Researcher: The target is a DUF2939 domain-containing protein from Sphingomonas: MRKGWTIASGAALALFALAYGASPYVAVRGFVAAARQGDAEKLRGAVDFPAVRADLKPQVAAAVTTRMQRDPQMRGNPFAGLGAILMPSILDRMIDSVVTPEGIAALVRAGKVGHAETESAAPRRVDYDFHYIALNRFDVALRRQGAAGDPVTLVFQRRGLFAWKLVRIALPQSSLIGPAEAPPAS
The starting minibinder is: SLREMVYNIFKTSVEEVVEEKRKKRGGDSGGEEALELFFPGAEASVETYPPPPEDIDLTEVLKIFIDLMFLMFANAEELYEERKRRRR

Predicted structure:
């Protein structure tokens, strides 16, 4: 009787620890499936959209600033100066429109229709690197096979014993700016 | 289509911001003339920007938005210089 209870309690604790530790892998699979399907309701449950928007806005703004500093034509241009004043509001609206469950789902569905109609080449393949950063933070690095450049990093945060949400999307600045173009010889 | 969706989000965002700033400024400053050219500049940008690939991700959408904004600046300036030439 006492040995049976001790073994059952140990097994239950082991299953709990396994489920607790494996939970972010399940959440990532669920997110990837929802993203592939363009399922807005599943995305709403898997993603903290306010947090992702708040994280993306400064990343995009930094890319724009870098590109403005790179372009000498912006000096003395009154439209560049006025544009710099308007830019935060324009970026906010664009990101708020796209980075929603419905916006992402619409982008995915539009891409699927266009892809099927053109009978284009095979879908892009993506490599996944998983990193358990902390008990409450799990990072997934995404890299397209054959693509040069830094990966996109998805940051998941624990929101319950077994529940996780995507809270950050870290984008490489080079992907937002594009490669530095060599100046033409003349 | 995906292109139409992305371009419409860009144009709508520019139009709303330009209209919002016009209401707050009120008055006949030279800034208002420049501000009025941003939406036509945005429209020209979506007409000249190369069509994006069919299967773009969020990163590529955000890069397209940045590209369109910089084209908007260039197109707005060109429209302004064209108006100056017509005053002769």
């Amino acid at each position: 009787m006492r040995k049976g209870w001790t073994i059952a309690s140990g097994a239950a604790l082991a299953l709990f620890a396994l489920a607790y530790g494996a939970s972010p892998y399940v959440a990532v699979r669920g997110f990837v499936a929802a993203a592939r399907q363009g399922d807005a309701e599943k995305l709403r449950g898997a993603v903290d959209f306010p947090a992702v928007r708040a994280d993306l806005k400064p990343q995009v703004a930094a890319a724009v600033t870098t590109r403005m500093q790179r372009d000498p034509q912006m000096r003395g241009n009154p439209f560049a100066g006025l544009g710099a004043i308007l830019m935060p509001s324009i970026l906010d609206r664009m990101i708020d429109s796209v980075v929603t469950p419905e916006g992402i789902a619409a982008l995915v569905r539009a891409g699927k229709v266009g892809h099927a109609e053109t009978e284009s080449a095979a879908p892009r393949r993506v490599d996944y690197d998983f990193h358990y950063i902390a008990l409450n933070r799990f990072d997934v690095a995404l890299r397209r096979q054959g693509a040069a450049g830094d990966p996109v990093t998805l940051v998941f945060q624990r929101r319950g014993l077994f529940a996780w949400k995507l809270v950050r999307i870290a984008l490489p600045q080079s992907s937002l700016i594009g490669p530095a173009e060599a100046p033409p010889a003349s | 289509s995906l292109r139409e969706m992305v371009y419409n989000i860009f144009k709508t965002s520019v139009e709303e911001v330009v209209e919002e700033k016009r209401k707050k400024r009120g008055g006949d400053s030279g800034g208002e003339e420049a501000l009025e050219l941003f939406f036509p500049g945005a429209e020209a940008s979506v007409e000249t920007y190369p069509p994006p690939p069919e299967d773009i991700d969020l990163t590529e959408v955000l890069k397209i938005f940045i590209d369109l904004m910089f084209l908007m600046f260039a197109n707005a300036e060109e429209l302004y210089e064209e108006r100056k030439r017509r005053r002769r």

Modeller: All structures and effects on binding discussed here are computed predictions, not laboratory measurements.

Researcher: Assuming the I66Y/F70W mutant were built, would it beat the starting design at binding?

Modeller: Probably not; it is predicted to fall far short. Binder Ile66 and Phe70, on helix 3, sit against a largely hydrophobic patch including target Val60, Val64 and Met68. The mutant cannot be placed reliably, perhaps because larger rings crowd that patch.

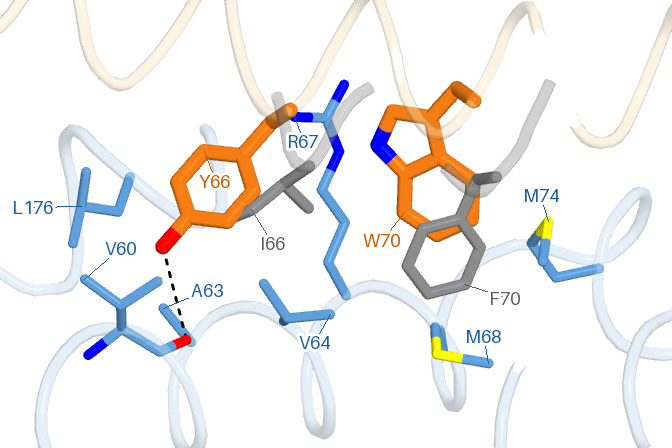
I66Y/F70W near target Val60, Val64 and Met68, with old side chains gray, new ones orange and target residues blue. Here and below, any dashes link polar atoms that lie close in one sampled model; only those that persist from model to model count as bonds in the text.

Researcher: If L37F/K63E went into the binder, would the complex be more or less stable?

Modeller: Much less stable, by prediction. Binder Leu37, on helix 2, touches target Phe79, while Lys63, on helix 3, meets target Leu176. No dependable pose emerges, so added bulk and reversed charge are both suspects.

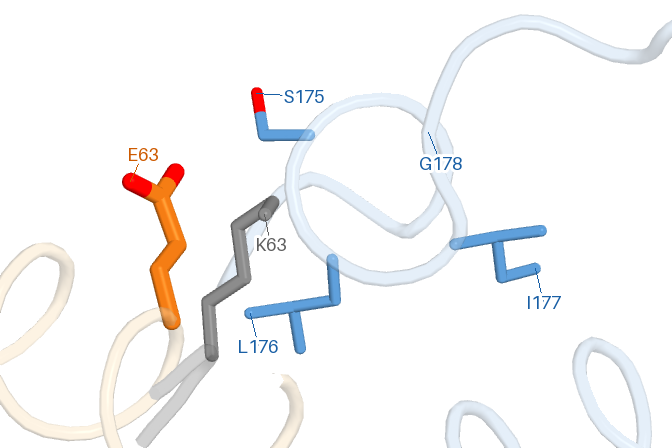
K63E beside target Ser175, Leu176 and Ile177.

Researcher: Does binding get worse or better with E60P/M69H?

Modeller: Far worse, the prediction says. In binder helix 3, Glu60 only grazes target Arg144, but Met69 nestles among target Met87, Ile90, Leu91 and Met94. The mutant's placement is uncertain. Polar histidine may suit that greasy site poorly, and proline may disturb the helix.

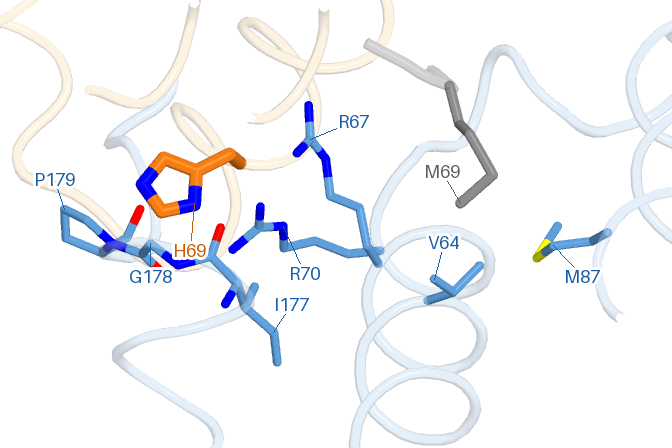
M69H, laid onto the earlier design's pose, near target Val64, Arg67 and Met87.

Researcher: Is the V17W/I56E version a better binder than the incumbent?

Modeller: No, it is predicted to be much poorer. Binder Val17, on helix 1, fits against target Leu86, Ser89, Ile90 and Arg93, while the binder's loop residue Ile56 has no consistent partner. Tryptophan may be too large, though there is no reliable pose to check.

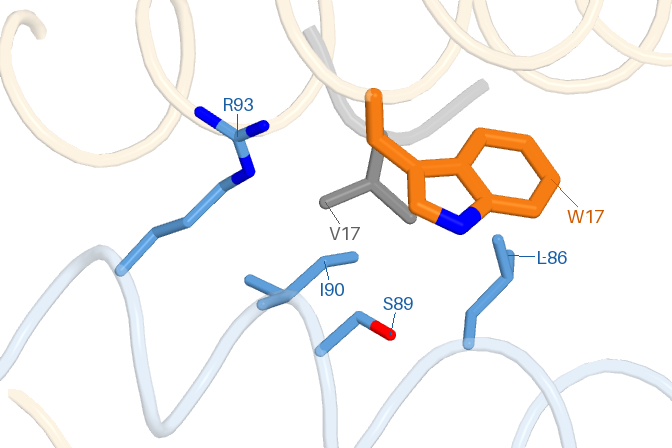
V17W beside target Leu86, Ser89, Ile90 and Arg93.

Researcher: Would V61T/A76S, if built, beat the incumbent?

Modeller: Probably not; its computed binding is far weaker. On binder helix 3, Val61 rests on target Leu107, which Thr61 hardly reaches, while Ser76 keeps alanine's contact with target Phe79. Binder Leu2 also loses target Leu107, and binder Ile9 loses target Met94, suggesting that added polarity loosens the hydrophobic packing.

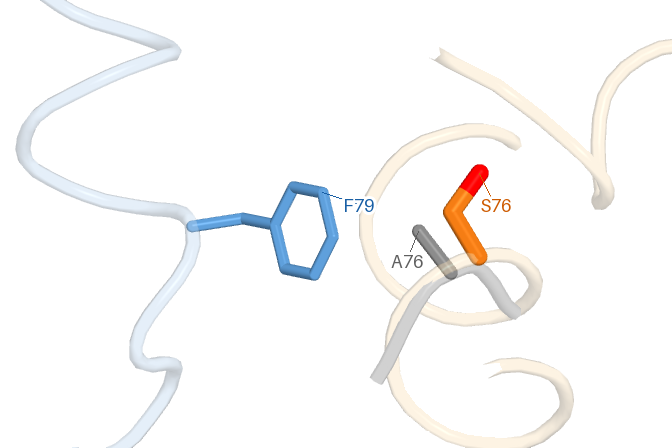
A76S beside target Phe79.

Researcher: With L58F/D67I, would the complex be more or less stable?

Modeller: It is expected to be much less stable. On binder helix 3, Leu58 lightly brushes target residues including Val98 and Ile104, and Asp67 forms a salt bridge with target Arg67. Isoleucine cannot make that bridge and phenylalanine may not fit, but without a trustworthy pose the cause stays open.

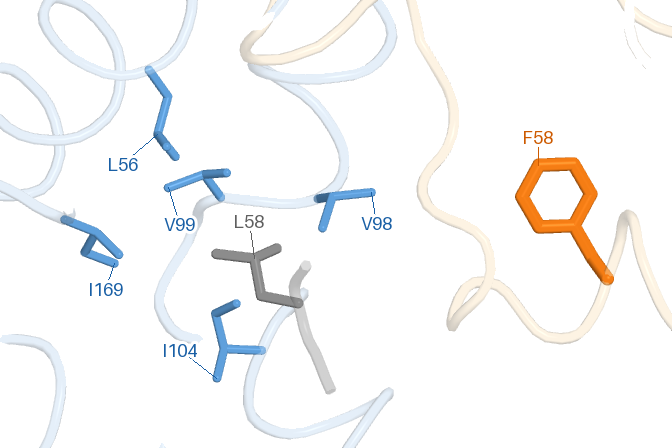
L58F, laid onto the earlier design's pose, near target Val98, Val99 and Ile104.

Researcher: Does L2I/K63I make binding worse or better?

Modeller: Much worse, as modelled. On binder helix 1, Ile2 keeps leucine's contacts with target Leu107 and Ala110. Binder Ile63 gives up lysine's packing against target Leu176 and only skims Val152 and Ser175. The binder shifts, gaining some contacts and losing others, so lysine's reach may matter.

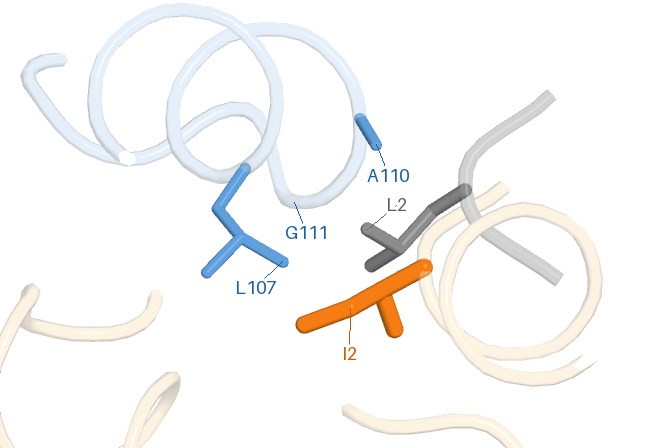
L2I beside target Leu107, Ala110 and Gly111.

Researcher: Is F10I/F70H a better binder than the incumbent?

Modeller: No, a far poorer one by prediction. Binder Phe10, on helix 1, lies against target Met94, and binder Phe70 against target Val64, Arg67, Met68 and Met74. The mutant finds no convincing pose. Both tryptophan and histidine at 70 accompany losses, hinting that phenylalanine suits the site, although neither appears alone.

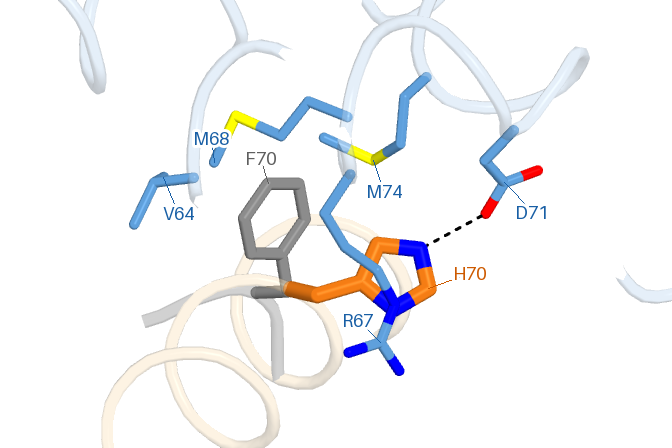
F70H among target Val64, Arg67, Met68 and Met74.

Researcher: Assuming S13Q/V17M were built, would it outdo the incumbent?

Modeller: Probably not; predicted binding drops sharply. Binder Ser13 just reaches target Ile90, Arg93 and Met94, one helical turn from the binder's closely packed Val17. The new arrangement is unresolved, but this face of helix 1 may lack room for longer side chains.

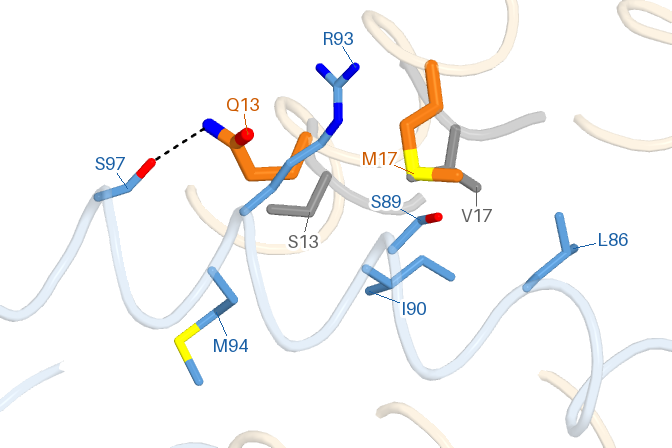
S13Q/V17M near target Leu86, Ile90, Arg93 and Met94.

Researcher: If G30E/I56L went in, would the complex be more or less stable?

Modeller: More stable, by prediction, so this becomes the incumbent. Binder position 30, on helix 2, has no lasting target contact as glycine or glutamate. In the binder's loop, Leu56 now grazes target Arg124, and binder Asp57 gains a salt bridge to that arginine. The loop may sit better, or glutamate may steady the helix; neither mutation can take sole credit.

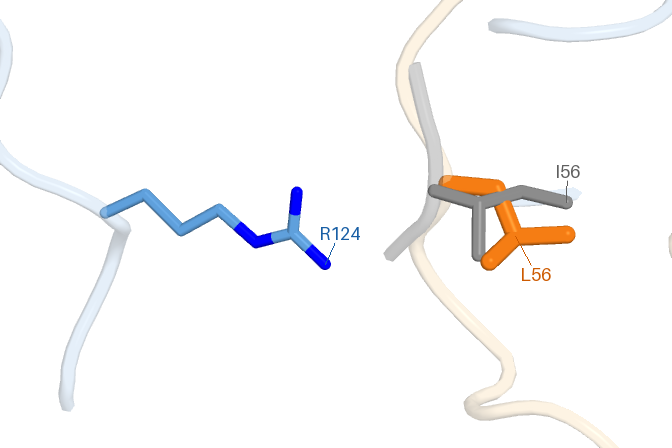
I56L beside target Arg124.

Researcher: Does adding A34M/F65M make binding worse or better?

Modeller: Most likely neither; predicted binding is level, and the incumbent stays. On binder helix 2, Ala34 touches only target Phe79, whereas Met34 also reaches target Pro78 and Leu82. On helix 3, Met65 keeps phenylalanine's contacts with target Met94 and Val98. Binder Asp57 loses its bridge and Leu62 loses target Val60, possibly offsetting any gain.

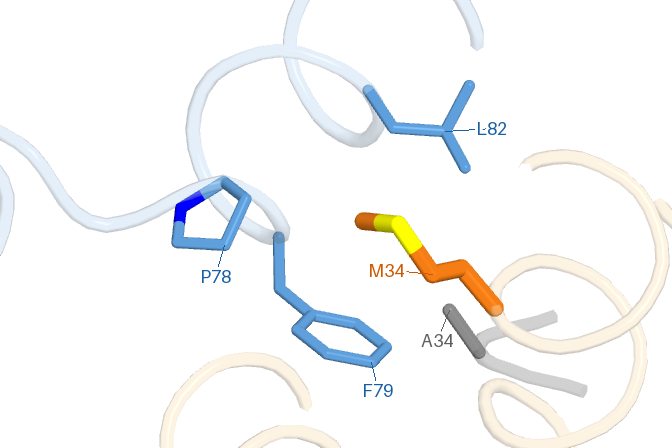
A34M beside target Pro78, Phe79 and Leu82.

Researcher: Is the F10W/K63E version better than the incumbent?

Modeller: No, it is modelled as a much poorer binder. Binder Trp10 still meets target Met94, and Glu63 touches target Ser175 and Leu176, so these contacts explain little. Elsewhere, the binder's Asp57 bridge and its Thr59 contact with target Ser175 disappear. Replacing Lys63 again accompanies a large loss, though always with a second mutation.

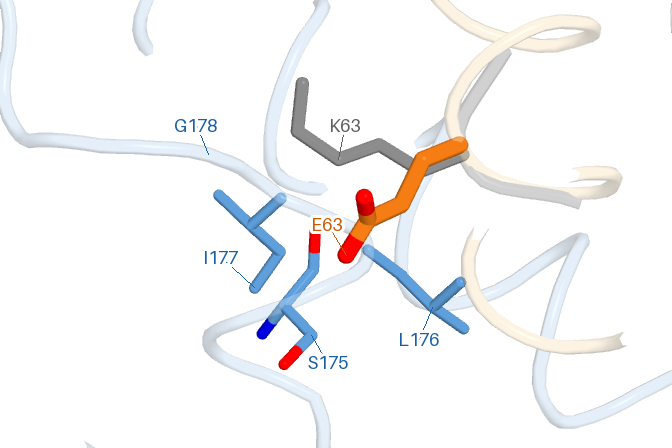
K63E near target Ser175, Leu176 and Ile177.

Researcher: Would A34M/F73M, if built, beat the incumbent?

Modeller: Most likely, yes; predicted binding improves, and both mutations carry forward. Binder Met34 adds target Pro78 to its Phe79 contact. On binder helix 3, Met73 keeps phenylalanine's contacts with target Met74 and Met87, but trades Ala80 and Gly83 for Met68 and Phe79. A flexible chain may fit better among these methionines, though neither mutation is isolated.

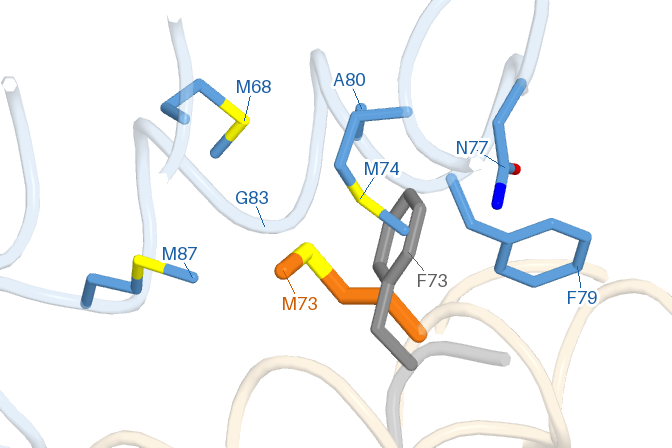
F73M among target Met68, Met74, Phe79 and Met87.

Researcher: Would M69T/M72Q make the complex more or less stable?

Modeller: Far less stable, as computed. Binder Thr69 retains only target Met87, losing Ile90, Leu91 and Met94. Nearby on binder helix 3, Gln72 loses methionine's faint contact with target Ile90. As with histidine earlier, this suggests that position 69 needs a long hydrophobic chain.

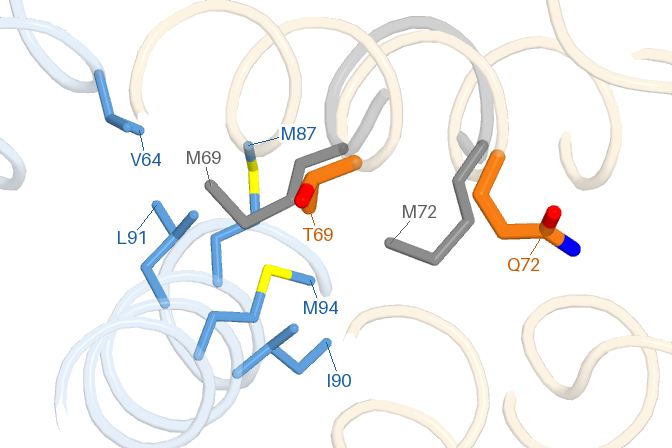
M69T/M72Q near target Met87, Ile90, Leu91 and Met94.

Researcher: Does binding get worse or better with F38L/Y80W?

Modeller: Neither, by prediction, so the incumbent stays. On binder helix 2, Leu38 keeps target Phe79 and Leu82 but loses phenylalanine's reach to Gly83 and Leu86. On helix 3, Trp80 rests on target Phe79 as tyrosine does. A new backbone hydrogen bond between binder Met73 and target Asn77 may compensate for lost packing.

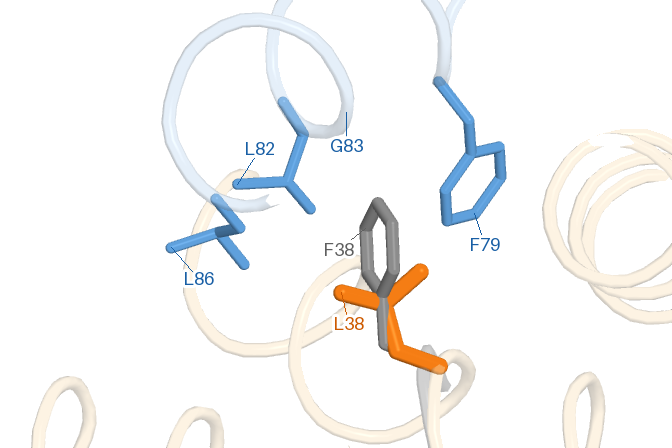
F38L beside target Phe79, Leu82, Gly83 and Leu86.

Researcher: Which design is best overall?

Modeller: The predictions favor the starting design plus G30E/A34M/I56L/F73M: SLREMVYNIFKTSVEEVVEEKRKKRGGDSEGEEMLELFFPGAEASVETYPPPPEDLDLTEVLKIFIDLMFLMMANAEELYEERKRRRR

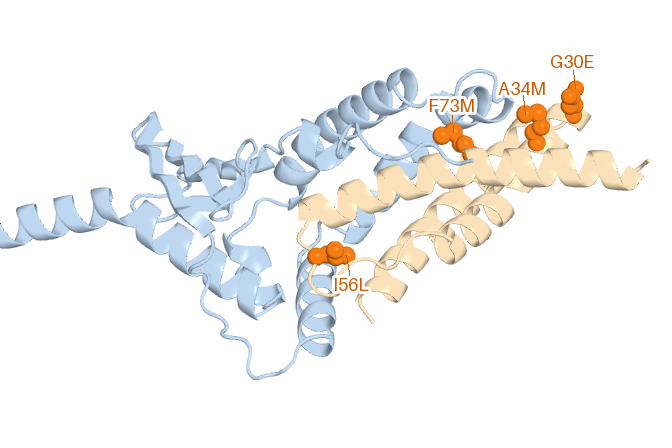
The final complex, with the target pale blue, the binder pale orange and side chains that differ from the start as orange spheres.

Researcher: What does this target want from a binder?

Modeller: The predictions favor closely fitted hydrophobic side chains against its helices, though paired mutations make each preference an inference. On binder helix 3, that means Val61, Ile66, Met69 and Phe70, with flexible methionine at 73. On helix 1, it means Phe10 and a compact Val17. Binder Met34, Leu37, Phe38 and Tyr80 gather around target Phe79, and binder positions 38, 65 and 80 appear to tolerate some hydrophobic exchanges.

Around that core, they favor keeping binder Lys63 against target Leu176, along with the salt bridges from binder Asp67 to target Arg67 and from binder Glu16 and Glu20 to target Arg93. They argue against extra bulk at binder positions 17, 66 and 70, and against polar side chains at 61, 69 and 70.